Antibody Fv design against sporulation protein YabP

The site on YabP, a sporulation protein from Clostridia, sets acidic side chains beside aromatic and aliphatic ones along a group of strands and their loops. A binder has to cover the nonpolar surface while compensating any charged or backbone group that it takes out of water. All structures and binding effects here are computed, not measured.

Target: MPAKEPEPKKIVKDVPHTVVMQNRERMTITGVNDVESFNEEIISVSTSVGYVIVKGTGLHINKLSLDDGELMVEGYIDGLNYTDKIDSHGKTSGFLGKMFK

Starting Fv: VH: QVQLVQSGSELKKPGASVKVSCKASGYISEYTTINWVRQAPGQGLEWMGWIYVDTGKPTYAQGFTGRFVFSLDTSVSTAYLQISSLKAEDTAVYYCARRELFNPETNKPSMGMDVWGQGTTVTVSS VL: DIQMTQSPSTLSASVGDRVTITCRASQSVRTFLAWYQQKPGKAPKLLIYKASRLQSGVPSRFSGSGSGTEFTLTISSLQPDDFATYYCQQLSSSPLTFGQGTKLEIK

Binder residues carry H: for the heavy chain or L: for the light chain, and target residues have no prefix. Numbering is sequential along each chain and follows no antibody scheme. Each trial modifies the working design, the best one so far, and is compared with it.

1. The predicted effect of H:D54E with L:S94H on binding is negative. In the working design, H:D54 in CDR-H2 lies against K98, and the backbone of L:S94 in CDR-L3 hydrogen-bonds to E40. Glutamate keeps the charge on a longer arm, while histidine adds a ring. The variant has no reliable placement on the target, so the loss cannot be traced to either change.

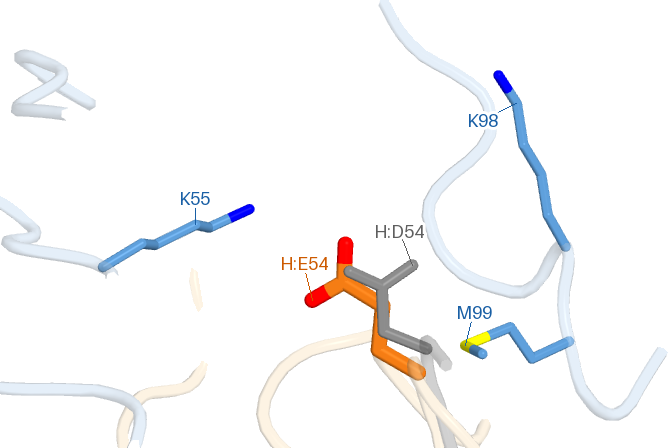
H:D54E near target K55, K98 and M99, with the old side chain in gray, the new one in orange and target residues in blue. Only one of the repeated predictions is pictured each time, with dashes for its possible hydrogen bonds; some don't hold up in repeat predictions, and the text doesn't count them.

2. For the H:D54G variant, predicted affinity relative to the working design falls. Glycine removes the side chain that meets K98 and makes the backbone more flexible. Either could account for the loss, as the bound arrangement is uncertain.

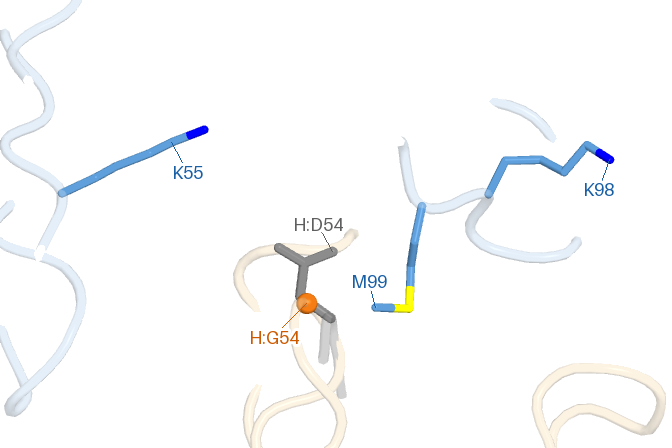
H:D54G with target K55, K98 and M99.

3. The H:F102L and L:F32M substitutions together greatly reduce predicted affinity. H:F102 in CDR-H3 rests on Y51, I53 and T83, and L:F32 in CDR-L1 on V35 and F38. Both replacements remain hydrophobic, yet no dependable complex emerges. This suggests that the flat shape of a ring matters in at least one of these places.

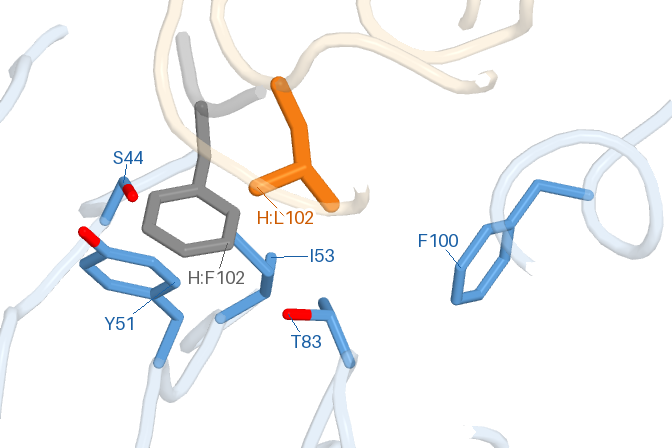
H:F102L among target S44, Y51, I53 and T83.

4. With the working design as the baseline, H:Y27F with H:Y31R sharply lowers predicted affinity. Both sit in CDR-H1, where H:Y27 has no lasting contact and H:Y31 covers I42, I53 and K55. Arginine would bring a positive charge to two isoleucines and a lysine. That makes it the likelier cause, although the variant's position is unresolved and neither change is tested alone.

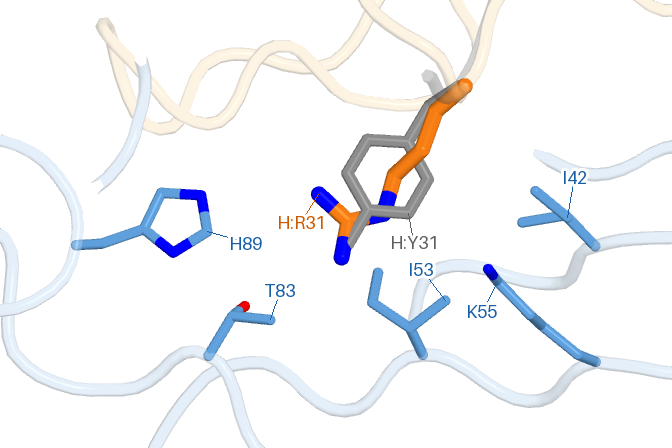
H:Y31R with target I42, I53 and K55.

5. The predicted effect of H:T33V with L:S92E on binding is positive. H:33 in CDR-H1 only grazes N39, and L:92 in CDR-L3 only grazes F38, both before and after. Elsewhere, H:L101 stops packing against S37. These contacts do not explain the gain. Both changes enter the working design.

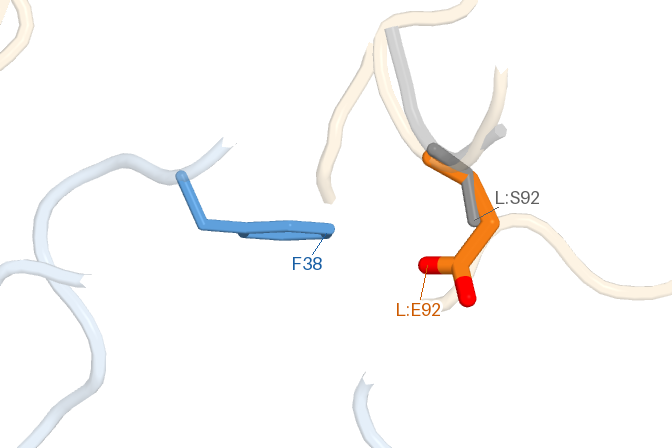
L:S92E beside target F38.

6. For the variant with H:L101Q and L:K50R, predicted affinity falls steeply. H:L101 in CDR-H3 nestles against F38, N39 and I42. L:K50 in CDR-L2 forms a salt bridge with D34 and a hydrogen bond to the V35 backbone. Glutamine would put an amide on a largely nonpolar patch, and arginine keeps the charge but alters its reach and geometry. Either may be responsible, and the model cannot place the variant with confidence.

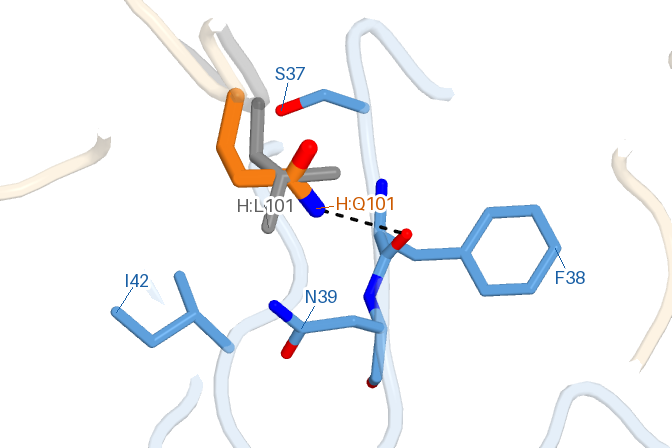
H:L101Q with target S37, F38, N39 and I42.

7. The H:P109Y and L:F32Q substitutions strongly reduce modelled affinity. H:P109 lies against E36 and probably helps hold CDR-H3 in shape, while L:F32 offers a ring to the nonpolar surface around F38. The pair gives up both the backbone restraint and that ring. No clear binding mode remains to show which matters more.

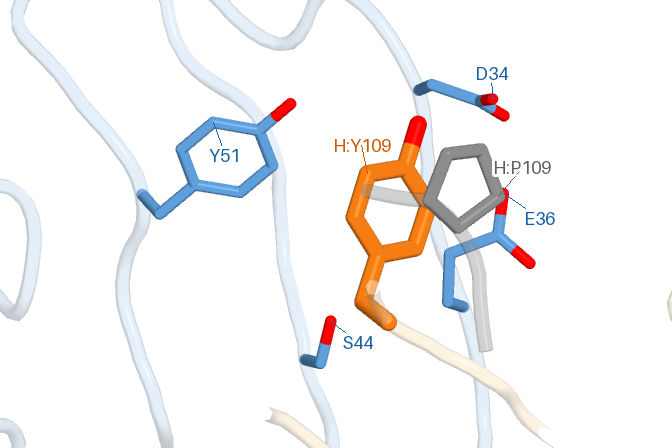
H:P109Y near target D34, E36, S44 and Y51.

8. Against the working design, H:F102K with L:E92S greatly lowers predicted affinity. H:F102 contacts S44, Y51, I53 and T83, a patch with no acidic partner for a lysine. L:E92S restores the starting serine at a position that just brushes F38. The variant's placement is uncertain, but trading the ring for a charge is the more plausible source of so large a loss.

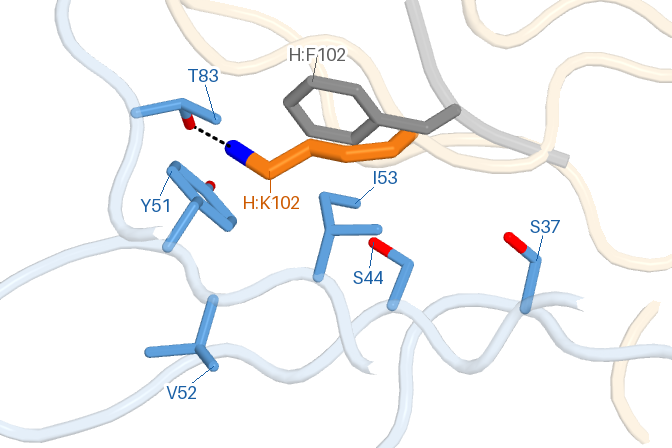
H:F102K among target S44, Y51, I53 and T83.

9. The computed effect of H:N107G with L:R30L on binding is strongly negative. H:N107 in CDR-H3 leans on Y51 and hydrogen-bonds to it through its own backbone. L:R30 in CDR-L1 lies along I61 and L64 and hydrogen-bonds to the I61 backbone. A leucine side chain cannot make that bond, and glycine may loosen CDR-H3. Both explanations are tentative, since the variant settles into no definite complex.

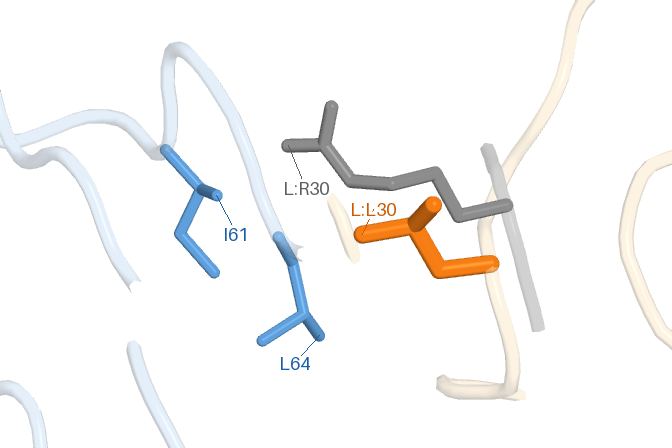
L:R30L beside target I61 and L64.

10. For the variant with H:R99T and H:L101V, expected affinity falls. H:R99 in CDR-H3 donates a hydrogen bond to the F38 backbone, and H:L101 covers F38, N39 and I42. Both replacements are shorter and beta-branched, so they may fail to reach this stretch of the target. There is no trustworthy structure of the variant to confirm this.

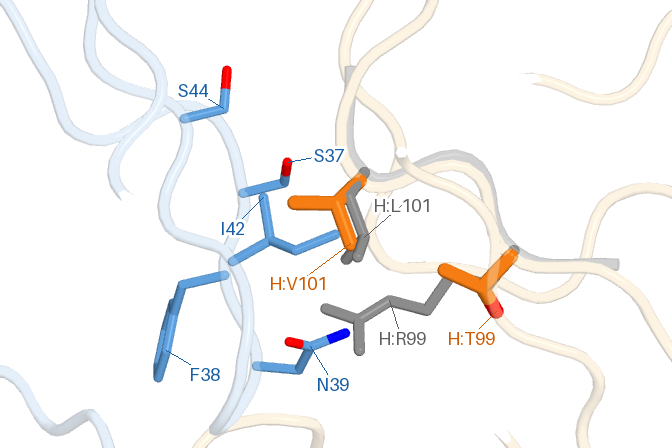
H:L101V and H:R99T with target S37, F38, N39, I42 and S44.

11. The H:V53E and L:E92F substitutions greatly reduce predicted affinity. H:V53 in CDR-H2 touches M99, a poor partner for a carboxylate. L:E92 is at the edge of contact with F38, and phenylalanine there adds bulk and removes a charge. The variant is not reliably positioned, so it gives no evidence that the two rings pair up or of which change costs more.

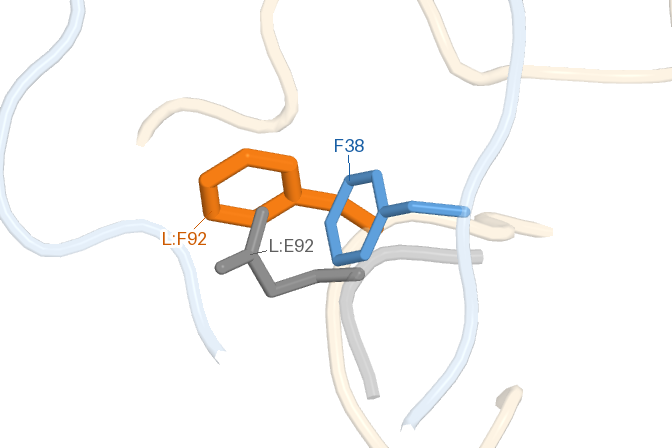
L:E92F beside target F38.

12. With the working design as the baseline, H:D54M with H:N107L greatly raises predicted affinity. H:54 gives up a salt bridge with K98 for a glancing contact with K55. H:107 loses its backbone hydrogen bond to Y51 but still packs there as leucine. Around them, H:Y52 gains contact with E41, H:K108 meets Y51, and the H:E100 backbone hydrogen-bonds to S37. The H:E30 salt bridge to K55, the H:S77 bond to the F100 backbone and the H:F102 contact with Y51 disappear. Nonpolar side chains may be cheaper to bury here and let the loops reseat, though neither change can be credited alone. Both are carried forward.

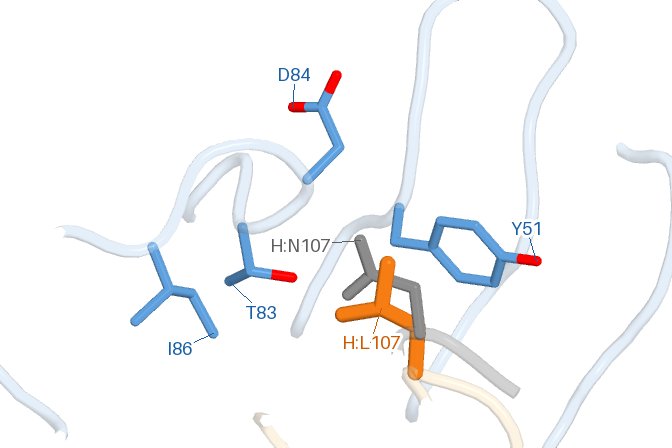
H:N107L with target Y51, T83, D84 and I86.

13. The predicted effect of H:F102V with L:S94H on binding is strongly negative. H:F102 now spans S44, I53, T83 and I86, and L:S94 hydrogen-bonds to E40. Valine is probably too small to cover that patch, and histidine may not fit where serine does. The model leaves the variant's contacts undetermined.

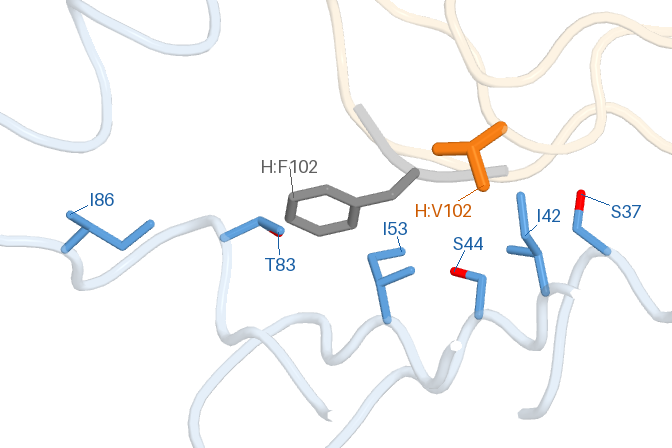
H:F102V among target S44, I53, T83 and I86.

14. For the variant with H:F102V and L:F32W, predicted affinity falls sharply. H:102 again loses the ring that reaches from S44 to I86. L:F32 fits among V35, F38, I61 and L64, where tryptophan might be crowded. No convincing complex results, and because H:F102V could explain the whole loss, the trial says little about tryptophan itself.

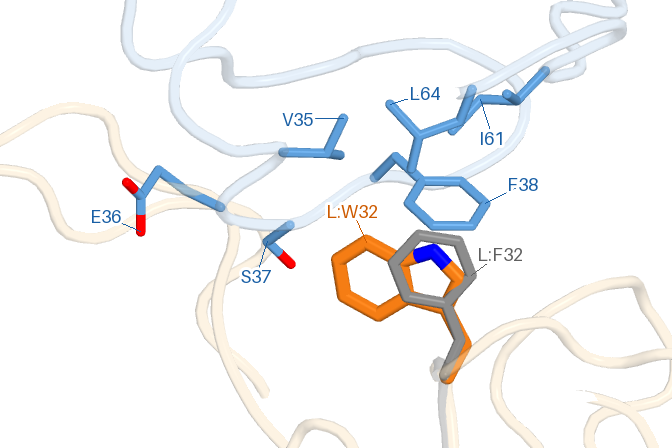
L:F32W, with the variant laid onto the earlier design's pose, near target V35, F38, I61 and L64.

15. The H:Y52M substitution enhances predicted affinity. This CDR-H2 position lies against E41 and I42 with either side chain, so the differences appear around it. H:M54 now packs against I42 and K55, and the H:L101 backbone gains a hydrogen bond to S44, while H:K108 loses its packing on Y51. The slimmer, more flexible methionine seems to let its neighbours settle closer to the target. It joins the working design.

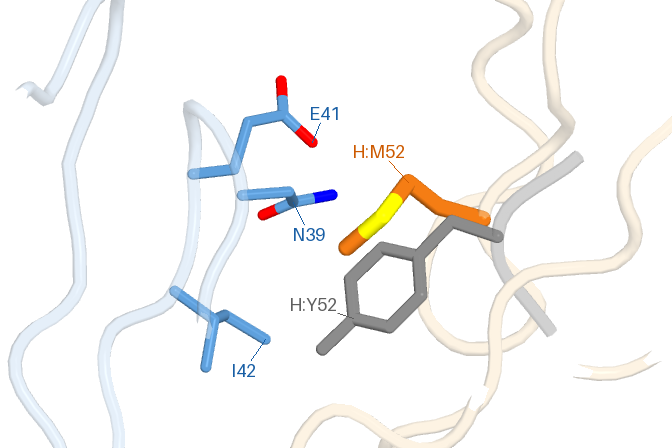
H:Y52M with target N39, E41 and I42.

16. Relative to the working design, H:L101F with H:P109Y greatly lowers modelled affinity. H:F101 keeps the leucine's contacts and adds S37, while H:Y109 leaves S37 but stays on E36 and hydrogen-bonds to it. H:R99 and the H:S110 backbone also gain bonds to S37. In exchange, the H:E100 backbone bond to S37 breaks, H:F102 comes off S44 and H:L107 comes off Y51. The added bulk appears to rearrange CDR-H3 at a cost that the new hydrogen bonds do not repay.

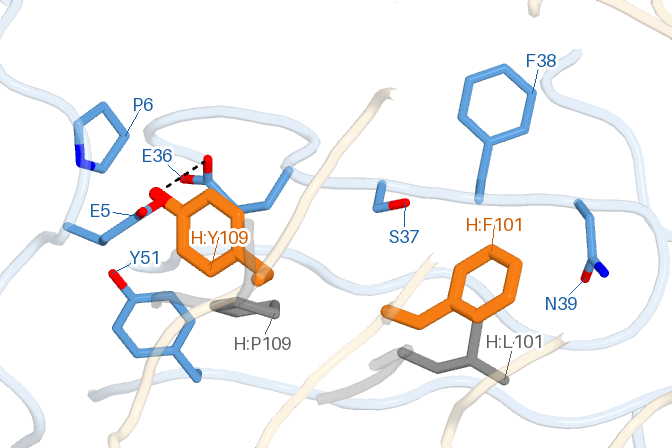
H:L101F and H:P109Y with target E36, S37, F38, N39 and Y51.

17. The computed effect of H:E30V with L:K50Y on binding is strongly negative. H:E30 in CDR-H1 no longer has a persistent contact. L:K50, by contrast, forms salt bridges with D34 and E36 and hydrogen-bonds to the backbone of V35 and E36. Neutral tyrosine cannot replace an ammonium group in that network, which makes it the probable cause, although the variant's bound geometry is unclear.

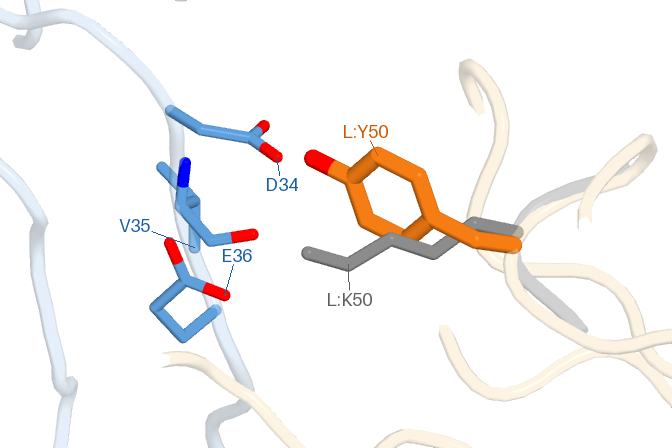
L:K50Y, with the variant laid onto the earlier design's pose, near target D34, V35 and E36.

18. For the H:K57W variant, predicted affinity falls far below that of the working design. H:K57 in CDR-H2 forms a salt bridge with E41, whereas tryptophan finds no stable partner. The Fv shifts on the target: H:L101 loses its backbone bond to S44, and L:K50 loses its packing on E36 and its bond to that residue's backbone. The salt bridge with E41 therefore seems to help position the whole interface.

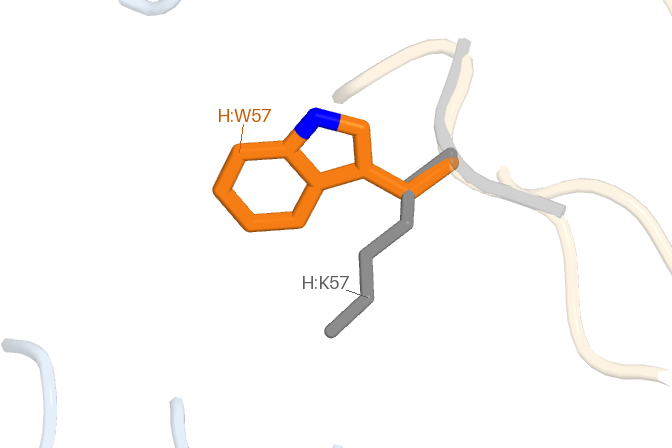
H:K57W, with the old binder laid onto the new pose and no target residue close enough to draw.

The best design overall is the one from trial 15, which carries H:T33V, H:Y52M, H:D54M, H:N107L and L:S92E. Its modelled interface is well defined, and its predicted binding is far better than that of the starting Fv.

Final Fv: VH: QVQLVQSGSELKKPGASVKVSCKASGYISEYTVINWVRQAPGQGLEWMGWIMVMTGKPTYAQGFTGRFVFSLDTSVSTAYLQISSLKAEDTAVYYCARRELFNPETLKPSMGMDVWGQGTTVTVSS VL: DIQMTQSPSTLSASVGDRVTITCRASQSVRTFLAWYQQKPGKAPKLLIYKASRLQSGVPSRFSGSGSGTEFTLTISSLQPDDFATYYCQQLESSPLTFGQGTKLEIK

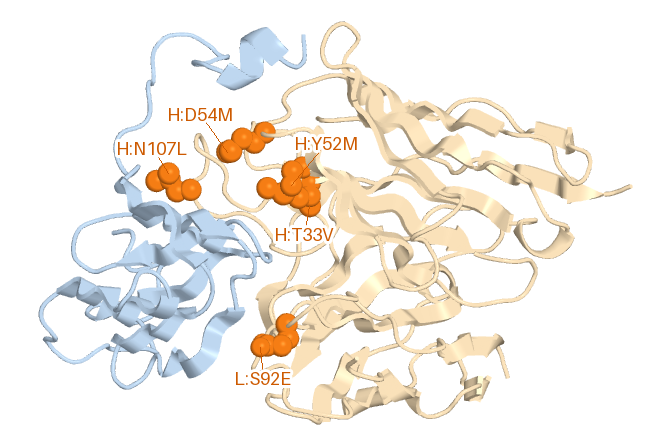
The whole final complex, with the target in pale blue, the binder in pale orange and side chains that differ from the start as orange spheres.

The predictions favor a binder that meets the acidic residues of YabP with positive charges: H:K57 at E41, L:K50 at D34 and E36, L:R53 at D34 and H:K108 at E36. Of these, only H:K57 is tested by a single change. Hydrogen bonds add to this frame, from H:R99 and L:R30 to the backbone of F38 and I61, from the CDR-H3 backbone to S37 and S44, and from L:S94 to E40.

On the nonpolar surface, they favor phenylalanine at H:102 over Y51, I53 and T83, phenylalanine at L:32 against F38, I61 and L64, and tyrosine at H:31 on I53. Leucine suits H:101 between F38 and I42, with proline at H:109 beside E36. Flexible or aliphatic side chains are preferred at H:52 and H:54 near I42 and at H:107 on Y51, although the last two are supported only as a pair, as are H:V33 and L:E92.

The predictions argue against removing the lysines that face acidic residues, replacing the contacting rings with smaller or polar side chains, putting charge on nonpolar patches and adding bulk at H:101 and H:109 together. Much of this rests on paired changes, so it is firmer as a pattern than as a rule for any one position.